# Reshaping a minibinder against phosphoserine phosphatase

The target is phosphoserine phosphatase from Hymenolepididae.

Target sequence: MPDFSHIKVVCLDVDGTVCPEEGIDEVGEYCRKGDIVREIRLIASLRANKIDIYLVSGGLFDLVIRVARQLGIPEDHVYANRLIYDANGMVIDFDRTQPVSHSMGKAEVVALLKSKLSPGDGVLIIGDGAIDAAACPPADAFIGFGGIYERQTVKSRAKYYFYSMDDIHKFLEDAGLIRSPCLNDL

Starting binder sequence: SEKEERLDRLRDAYQELQIKKMILQFNDYRPGGPSPEQKKQQEEVRKKLEKLEDEIAEATKEIQQ

Predicted structure:
Amino acid sequence: MPDFSHIKVVCLDVDGTVCPEEGIDEVGEYCRKGDIVREIRLIASLRANKIDIYLVSGGLFDLVIRVARQLGIPEDHVYANRLIYDANGMVIDFDRTQPVSHSMGKAEVVALLKSKLSPGDGVLIIGDGAIDAAACPPADAFIGFGGIYERQTVKSRAKYYFYSMDDIHKFLEDAGLIRSPCLNDL
Amino acid sequence: SEKEERLDRLRDAYQELQIKKMILQFNDYRPGGPSPEQKKQQEEVRKKLEKLEDEIAEATKEIQQ
């Protein structure tokens, strides 16, 4: 049984993990239907255990922020690509100074977050893609998620791989990251 | 190594093109939908991404040899 009791930060991928990778209308529809209930439960459990939660996405900030709002994640805990607009409101480019505009950008975000922790404290990254797996290291652990998209190259390499957020939640309990209330204490 | 640096450059090119694909899709949500020319652009980007995926797969195999 792995020991995750030293994890203080969880980075969550968005597209293919928290919600399907879809257009702007489909992200909004997903959130309105309440399809993200299990993600909300996991996030609540992590917060109850004093774990800082970040969304780290190669997707567009203008879409990812909608997911963050539904999850109750503050804007300064969201890493995503920033857009550049022309006078007509059309997107013409993106901001290349954002870490997630680069292939190693998630690793850069993880390294930054880890640099702010006490020695021995760690970062967990959860995602469906090879880019998420490639951020470990510097992340202390990677959990692959195949509940929306099963990517064989990630599944075959990931030490920890699950098909539901409920299974991830249970695993994190068994690994010491999440403590359930003890019924005897009531 | 030189092989690892080439792979990194391919992955960066892939990431940049993925973001440009998302921008094209984002702009198509405006009223009226995508024009035939915009649909052609989207298909051209998709084909370039497929080519980069093949190059990345080849470069990955070269590192494993």
């Amino acid at each position: 049984m792995p020991d995750f009791s030293h994890i203080k930060v969880v980075c969550l991928d968005v597209d293919g993990t928290v919600c399907p990778e879809e257009g702007i209308d489909e992200v909004g529809e997903y959130c309105r239907k309440g399809d993200i209930v299990r993600e909300i439960r996991l996030i609540a459990s992590l917060r109850a255990n004093k774990i800082d939660i970040y969304l780290v996405s190669g997707g567009l900030f203008d879409l990812v922020i909608r997911v963050a709002r539904q999850l109750g994640i503050p804007e300064d805990h969201v890493y995503a690509n920033r857009l550049i607009y022309d006078a007509n409101g059309m997107v013409i480019d993106f901001d290349r100074t954002q870490p997630v505009s680069h292939s190693m950008g998630k690793a850069e975000v993880v390294a930054l977050l880890k640099s702010k922790l006490s020695p021995g404290d760690g970062v967990l990254i959860i995602g469906d893609g090879a880019i998420d797996a490639a951020a470990c290291p510097p992340a202390d652990a990677f959990i692959g998620f195949g509940g929306i998209y099963e990517r064989q190259t990630v599944k075959s390499r990931a030490k920890y791989y699950f098909y539901s957020m409920d299974d991830i939640h249970k695993f994190l309990e068994d690994a010491g990251l999440i403590r359930s209330p003890c019924l005897n204490d009531l | 190594s030189e092989k690892e640096e080439r792979l990194d450059r391919l992955r960066d090119a892939y990431q940049e093109l993925q973001i440009k694909k998302m921008i094209l899709q984002f702009n198509d949500y405006r009223p009226g939908g995508p024009s035939p020319e915009q649909k052609k652009q989207q298909e051209e980007v998709r084909k370039k991404l497929e080519k980069l995926e093949d190059e990345i797969a080849e470069a990955t195999k070269e590192i494993q040899q």

Nothing here is measured; all structures and outcomes are computed predictions.

## The middle and far end of the binder's first helix

The first candidate combines Arg11→Met, Phe26→Val and Asn27→Ala. Binder Arg11 grazes target Ser103, while Phe26 rests against target Leu60, Asp62, Leu63, Leu83 and Val91. Asn27 touches target Met90 and Val91, hydrogen-bonding to the latter's backbone. According to the prediction, these substitutions make the binder worse at holding the target. The binder shifts, Met11 and Val26 make only glancing contact, and Ala27 has no lasting partner. Shrinking side chains over a hydrophobic patch is a plausible cause.

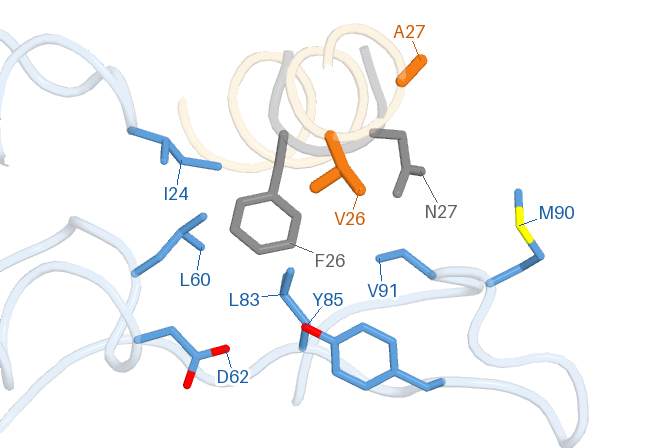
Phe26→Val and Asn27→Ala, with old side chains gray, new ones orange, and target residues including Leu60, Leu83 and Val91 blue. Throughout, dashed lines are the polar contacts of just the one model drawn; the text follows the consensus of the predictions, so the two can differ.

Glu16→Lys reverses the charge of a residue that lies against target Phe94 and forms a salt bridge with target Arg96. The predicted verdict on binding: worsened. Lys16 still meets Phe94 and hydrogen-bonds to the target's Ser101 backbone, but the salt bridge disappears, as does a hydrogen bond from binder Asp12 to target Ser103. The positive arginine probably favors an acidic partner.

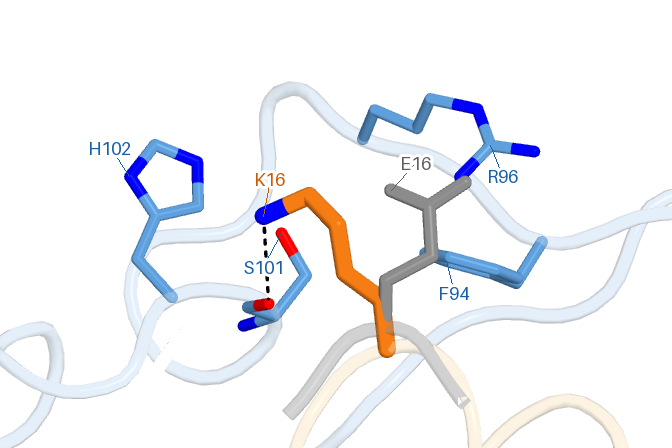
Glu16→Lys beside target Phe94, Arg96 and Ser101.

Arg30→Leu replaces a residue with no consistent target contact. Carrying it, the binder forms a modelled interaction weaker than that of the working design, still the starting sequence. Leu30 finds no partner either, while binder Phe26 loses target Asp62 and binder Asn27 loses target Met90 and its bond to the Val91 backbone. The effect seems indirect, passing through neighboring residues.

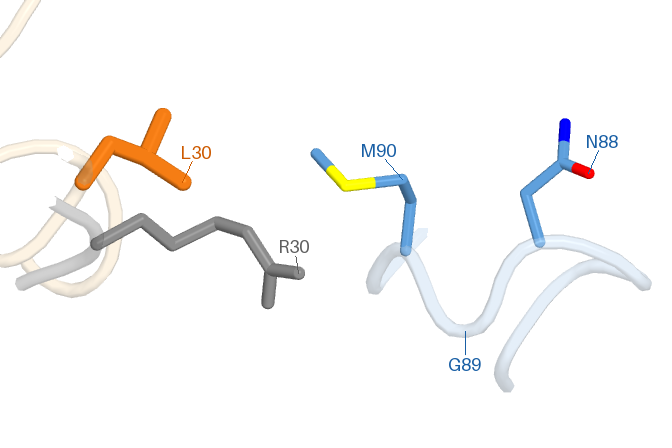
Arg30→Leu with target Asn88, Gly89 and Met90.

The next candidate joins Gln15→Ser, Phe26→Leu and Asn27→Ser. Binder Gln15 touches target His102 and bonds to the Val100 backbone; Phe26 and Asn27 cover the hydrophobic patch and its edge. The prediction leaves the binder about as good at holding the target, and the working design stays. Ser15 bonds to the target's Ser101 backbone, Leu26 meets target Ile24 and Leu60, and Ser27 has no stable contact. Leucine may fill the patch better than valine does, though the accompanying substitutions blur that comparison.

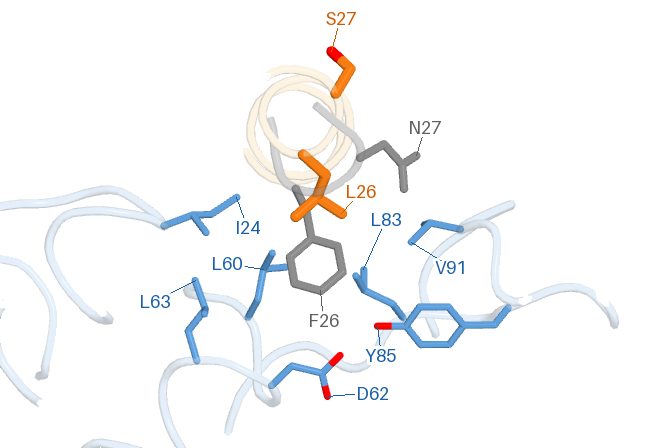
Phe26→Leu and Asn27→Ser near target Ile24, Leu60 and Val91.

Glu16→Tyr, Ile23→Phe and Arg30→Met come together. Glu16 pairs with target Arg96, Ile23 sits against target Leu83, Val91, Asp93 and Phe94, and Arg30 has no regular partner. Computed binding is greatly worsened. The binder cannot be placed reliably, so there are no new contacts to interpret. Removing the salt bridge may contribute, but no single substitution can be blamed.

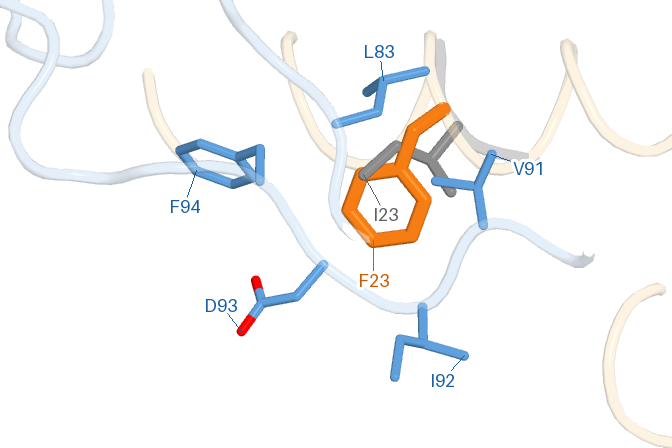
Ile23→Phe among target Leu83, Val91, Asp93 and Phe94.

Another candidate carries Glu16→Ile, Lys20→Arg and Arg30→Met. Both Glu16 and Lys20 lie near target Arg96, one with opposite charge and one with like charge, while Arg30 remains unengaged. The predicted interaction is far weaker than that of the working design, and no trustworthy arrangement emerges. Removing the acid while keeping a positive charge at binder position 20 could leave repulsion uncompensated, although Met30 may also matter.

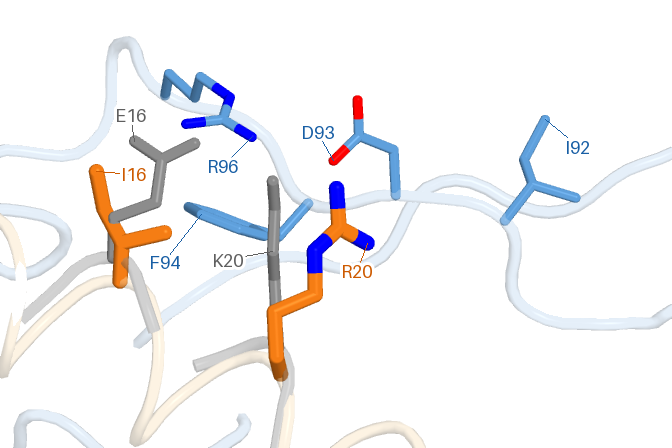
Glu16→Ile and Lys20→Arg near target Phe94 and Arg96.

## The target loop around Ser103 and its neighbors

Asp8→Leu alters a residue early in the first helix that only brushes target Ser103. According to the prediction, it makes the binder better at holding the target, and Leu8 enters the working design. The leucine lightly touches target Ser103 and Met104. A nonpolar side chain probably suits the methionine better than a charged one, though such faint contact is only a partial explanation.

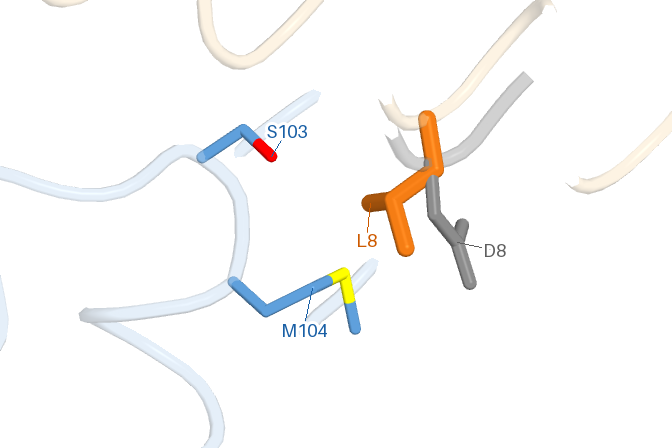
Asp8→Leu beside target Ser103 and Met104.

Next come Arg11→Leu, Glu16→Lys and Ile19→Arg. Arg11 skims target Ser103, Glu16 holds the salt bridge, and Ile19 nestles against target Asn81, Phe94 and Ser101. The modelled verdict on binding: much worsened. No dependable complex is found. Lysine at position 16 is already unfavorable alone, and putting another positive charge into the isoleucine's close-fitting site plausibly adds to the cost.

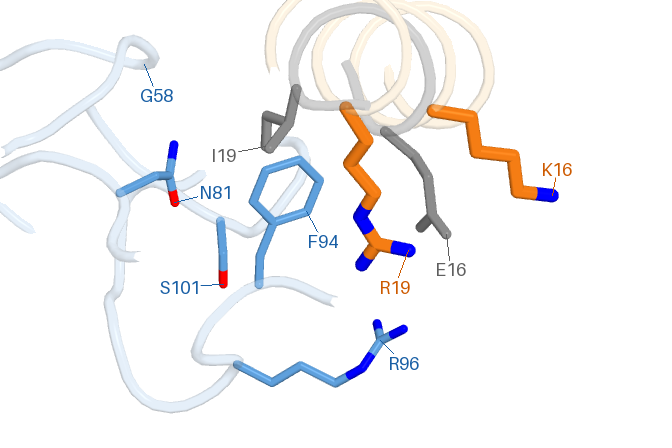
Ile19→Arg and Glu16→Lys with target Asn81, Phe94, Arg96 and Ser101.

## The target surface around Ile24 and Leu60

Tyr29→Ile exchanges an aromatic residue that leans on target Ile24. Carrying it, the binder forms a predicted interaction that roughly matches that of the working design, so it is not adopted here. Ile29 keeps the same partner, suggesting that this contact needs no ring. Contacts gained elsewhere, including binder Phe26 with target Leu63, bring no clear benefit.

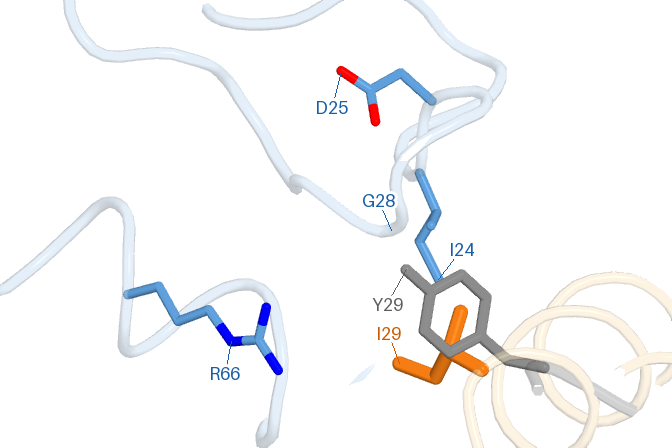
Tyr29→Ile near target Ile24 and Asp25.

Leu8→Met, Arg11→Gln and Phe26→Trp form the next candidate. Leu8 and Arg11 lightly touch the target's Ser103 loop, and Phe26 now contacts target Ile24, Leu60, Asp62, Leu83 and Val91. By the prediction, the binder is no better or worse at holding the target, and the working design stands. Met8 and Gln11 remain peripheral, while Trp26 lies against target Asp62, Leu63 and Val91. The patch apparently accommodates a larger ring.

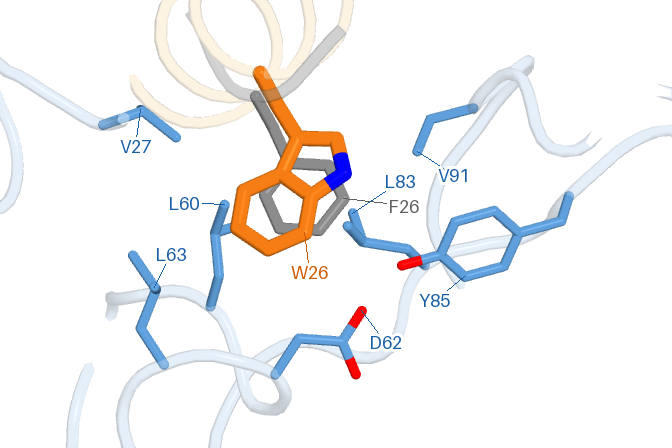
Phe26→Trp among target Leu60, Asp62, Leu63 and Val91.

Glu16→Asp, Ile19→Ser and Met22→Ile change the helix's middle. Glu16 engages target Phe94 and Arg96, Ile19 meets target Asn81, Phe94 and Ser101, and Met22 covers target Gly59 and Leu60. Predicted binding holds steady, and none is kept. The binder sits differently: Asp16 retains the salt bridge, Ser19 touches only Phe94, and Ile22 additionally reaches target Asn81, Leu83 and Phe94. Ile22 may make up for packing that the small serine gives up.

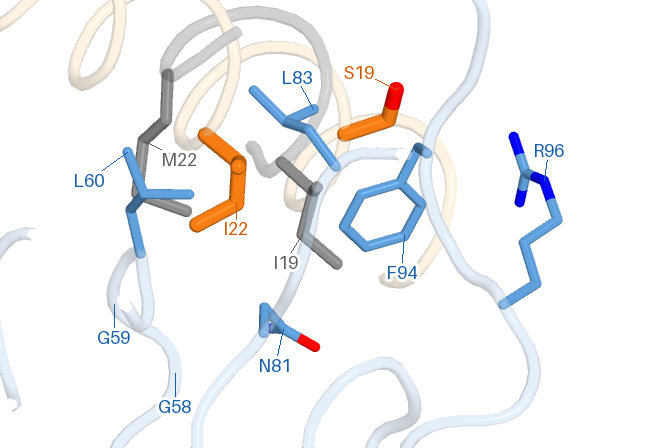
Met22→Ile and Ile19→Ser with target Gly59, Leu60, Asn81 and Phe94.

Gln25→Ala trims a side chain that just reaches target Ile24. The modelled interaction is on a par with that of the working design, which is retained. Ala25 meets target Val27, while binder Tyr29 trades target Ile24 for Arg32. These changes at the rim seem to balance out.

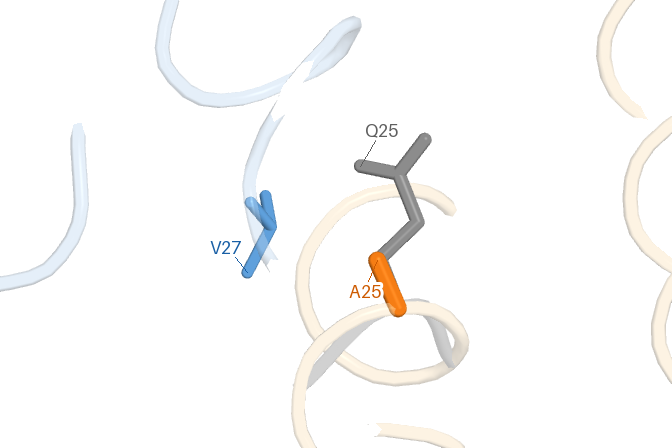
Gln25→Ala beside target Val27.

## The target's Gly89 loop and adjoining strand

Tyr29→Ile, Arg30→Lys and Pro31→Tyr alter consecutive binder residues. Tyr29 touches target Ile24; the others have no persistent contact. The prediction has this binder holding the target better, and all three join the working design. Ile29 stays on Ile24, Lys30 and Tyr31 both hydrogen-bond to the target's Gly89 backbone, and Tyr31 also rests on target Met90. Since Ile29 alone changes little, the gain probably comes from engaging this loop, where glycine leaves the backbone accessible.

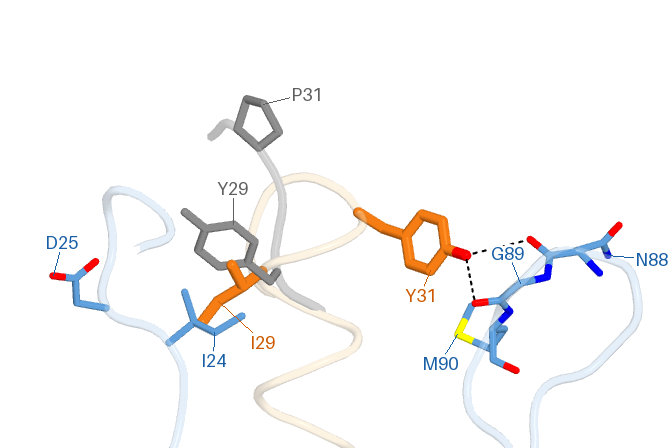
Tyr29→Ile and Pro31→Tyr with target Ile24, Gly89 and Met90.

The next candidate combines Ile23→Tyr, Tyr31→Phe and Gln64→Thr. Ile23 contacts target Leu83, Val91, Asp93 and Phe94, Tyr31 holds the Gly89 loop, and Gln64, on the binder's second helix, hydrogen-bonds to target Arg157. The computed verdict on binding: improved, making this the working design.

Tyr23 keeps the isoleucine's partners and adds target Ile92, bonding to its backbone. Phe31 lies against target Gly89 and Met90 without a hydrogen bond, and Thr64 has no regular contact. Binder Phe26 gains target Tyr85, and binder Lys20 is no longer close to target Arg96. Tyrosine's pairing of a broad ring with a polar tip at position 23 is a likely contributor, but its effect is not isolated.

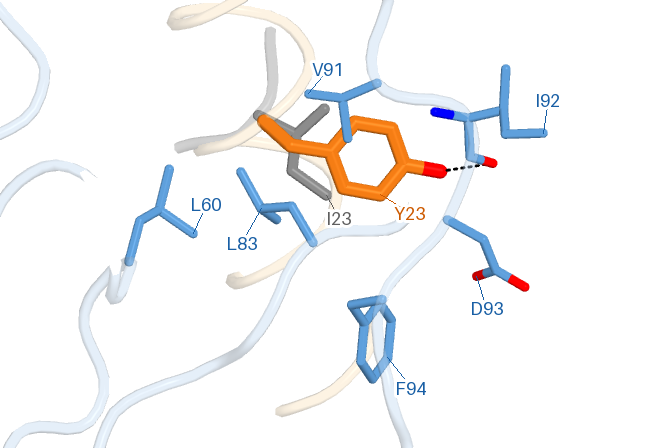
Ile23→Tyr among target Leu83, Val91, Ile92 and Phe94.

Lys30→His replaces the residue that bonds to the target's Gly89 backbone. Carrying it, the binder forms a predicted interaction far weaker than that of the working design, so lysine stays. The binder adopts a different placement, with the bond gone and His30 merely grazing target Asp62. Histidine, shorter and mostly uncharged, may be unable to reach and hold the loop as lysine does.

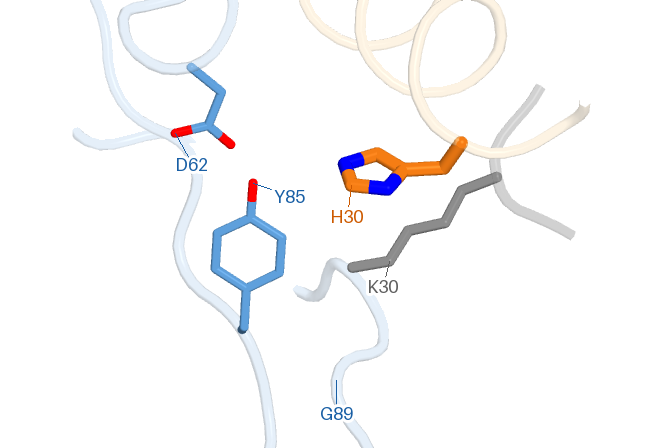
Lys30→His with target Asp62, Tyr85 and Gly89.

## The whole interface

The best design carries Asp8→Leu, Ile23→Tyr, Tyr29→Ile, Arg30→Lys, Pro31→Phe and Gln64→Thr. It is predicted to bind far better than the starting design, with a confidently modelled interface.

Final binder sequence: SEKEERLLRLRDAYQELQIKKMYLQFNDIKFGGPSPEQKKQQEEVRKKLEKLEDEIAEATKEITQ

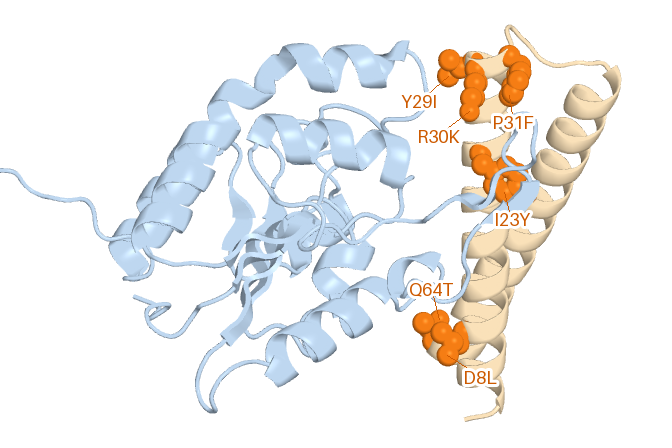
The final complex, with the target pale blue, the binder pale orange and side chains that differ from the start as orange spheres.

The predictions favor a binder whose first helix lays a largely hydrophobic face across target Leu60, Leu83, Val91 and Phe94. Binder Ile19, Met22, Tyr23 and Phe26 supply it, with leucine or tryptophan at 26 tolerated in the combinations tried. Nonpolar Leu8, Ile29 and Phe31 extend that face to target Met104, Ile24 and Met90, respectively.

They also favor an acid at binder position 16, facing target Arg96, and lysine at position 30, reaching target Gly89. Binder Asp12, Gln15, Tyr23 and Asn27 provide further hydrogen bonds to the target's backbone.

The substitutions to avoid, on these predictions, are lysine at binder position 16 and leucine or histidine at 30. Small side chains at both 26 and 27, arginine at 19, and hydrophobic replacements for Glu16 also look unfavorable, though that evidence comes only from combined substitutions.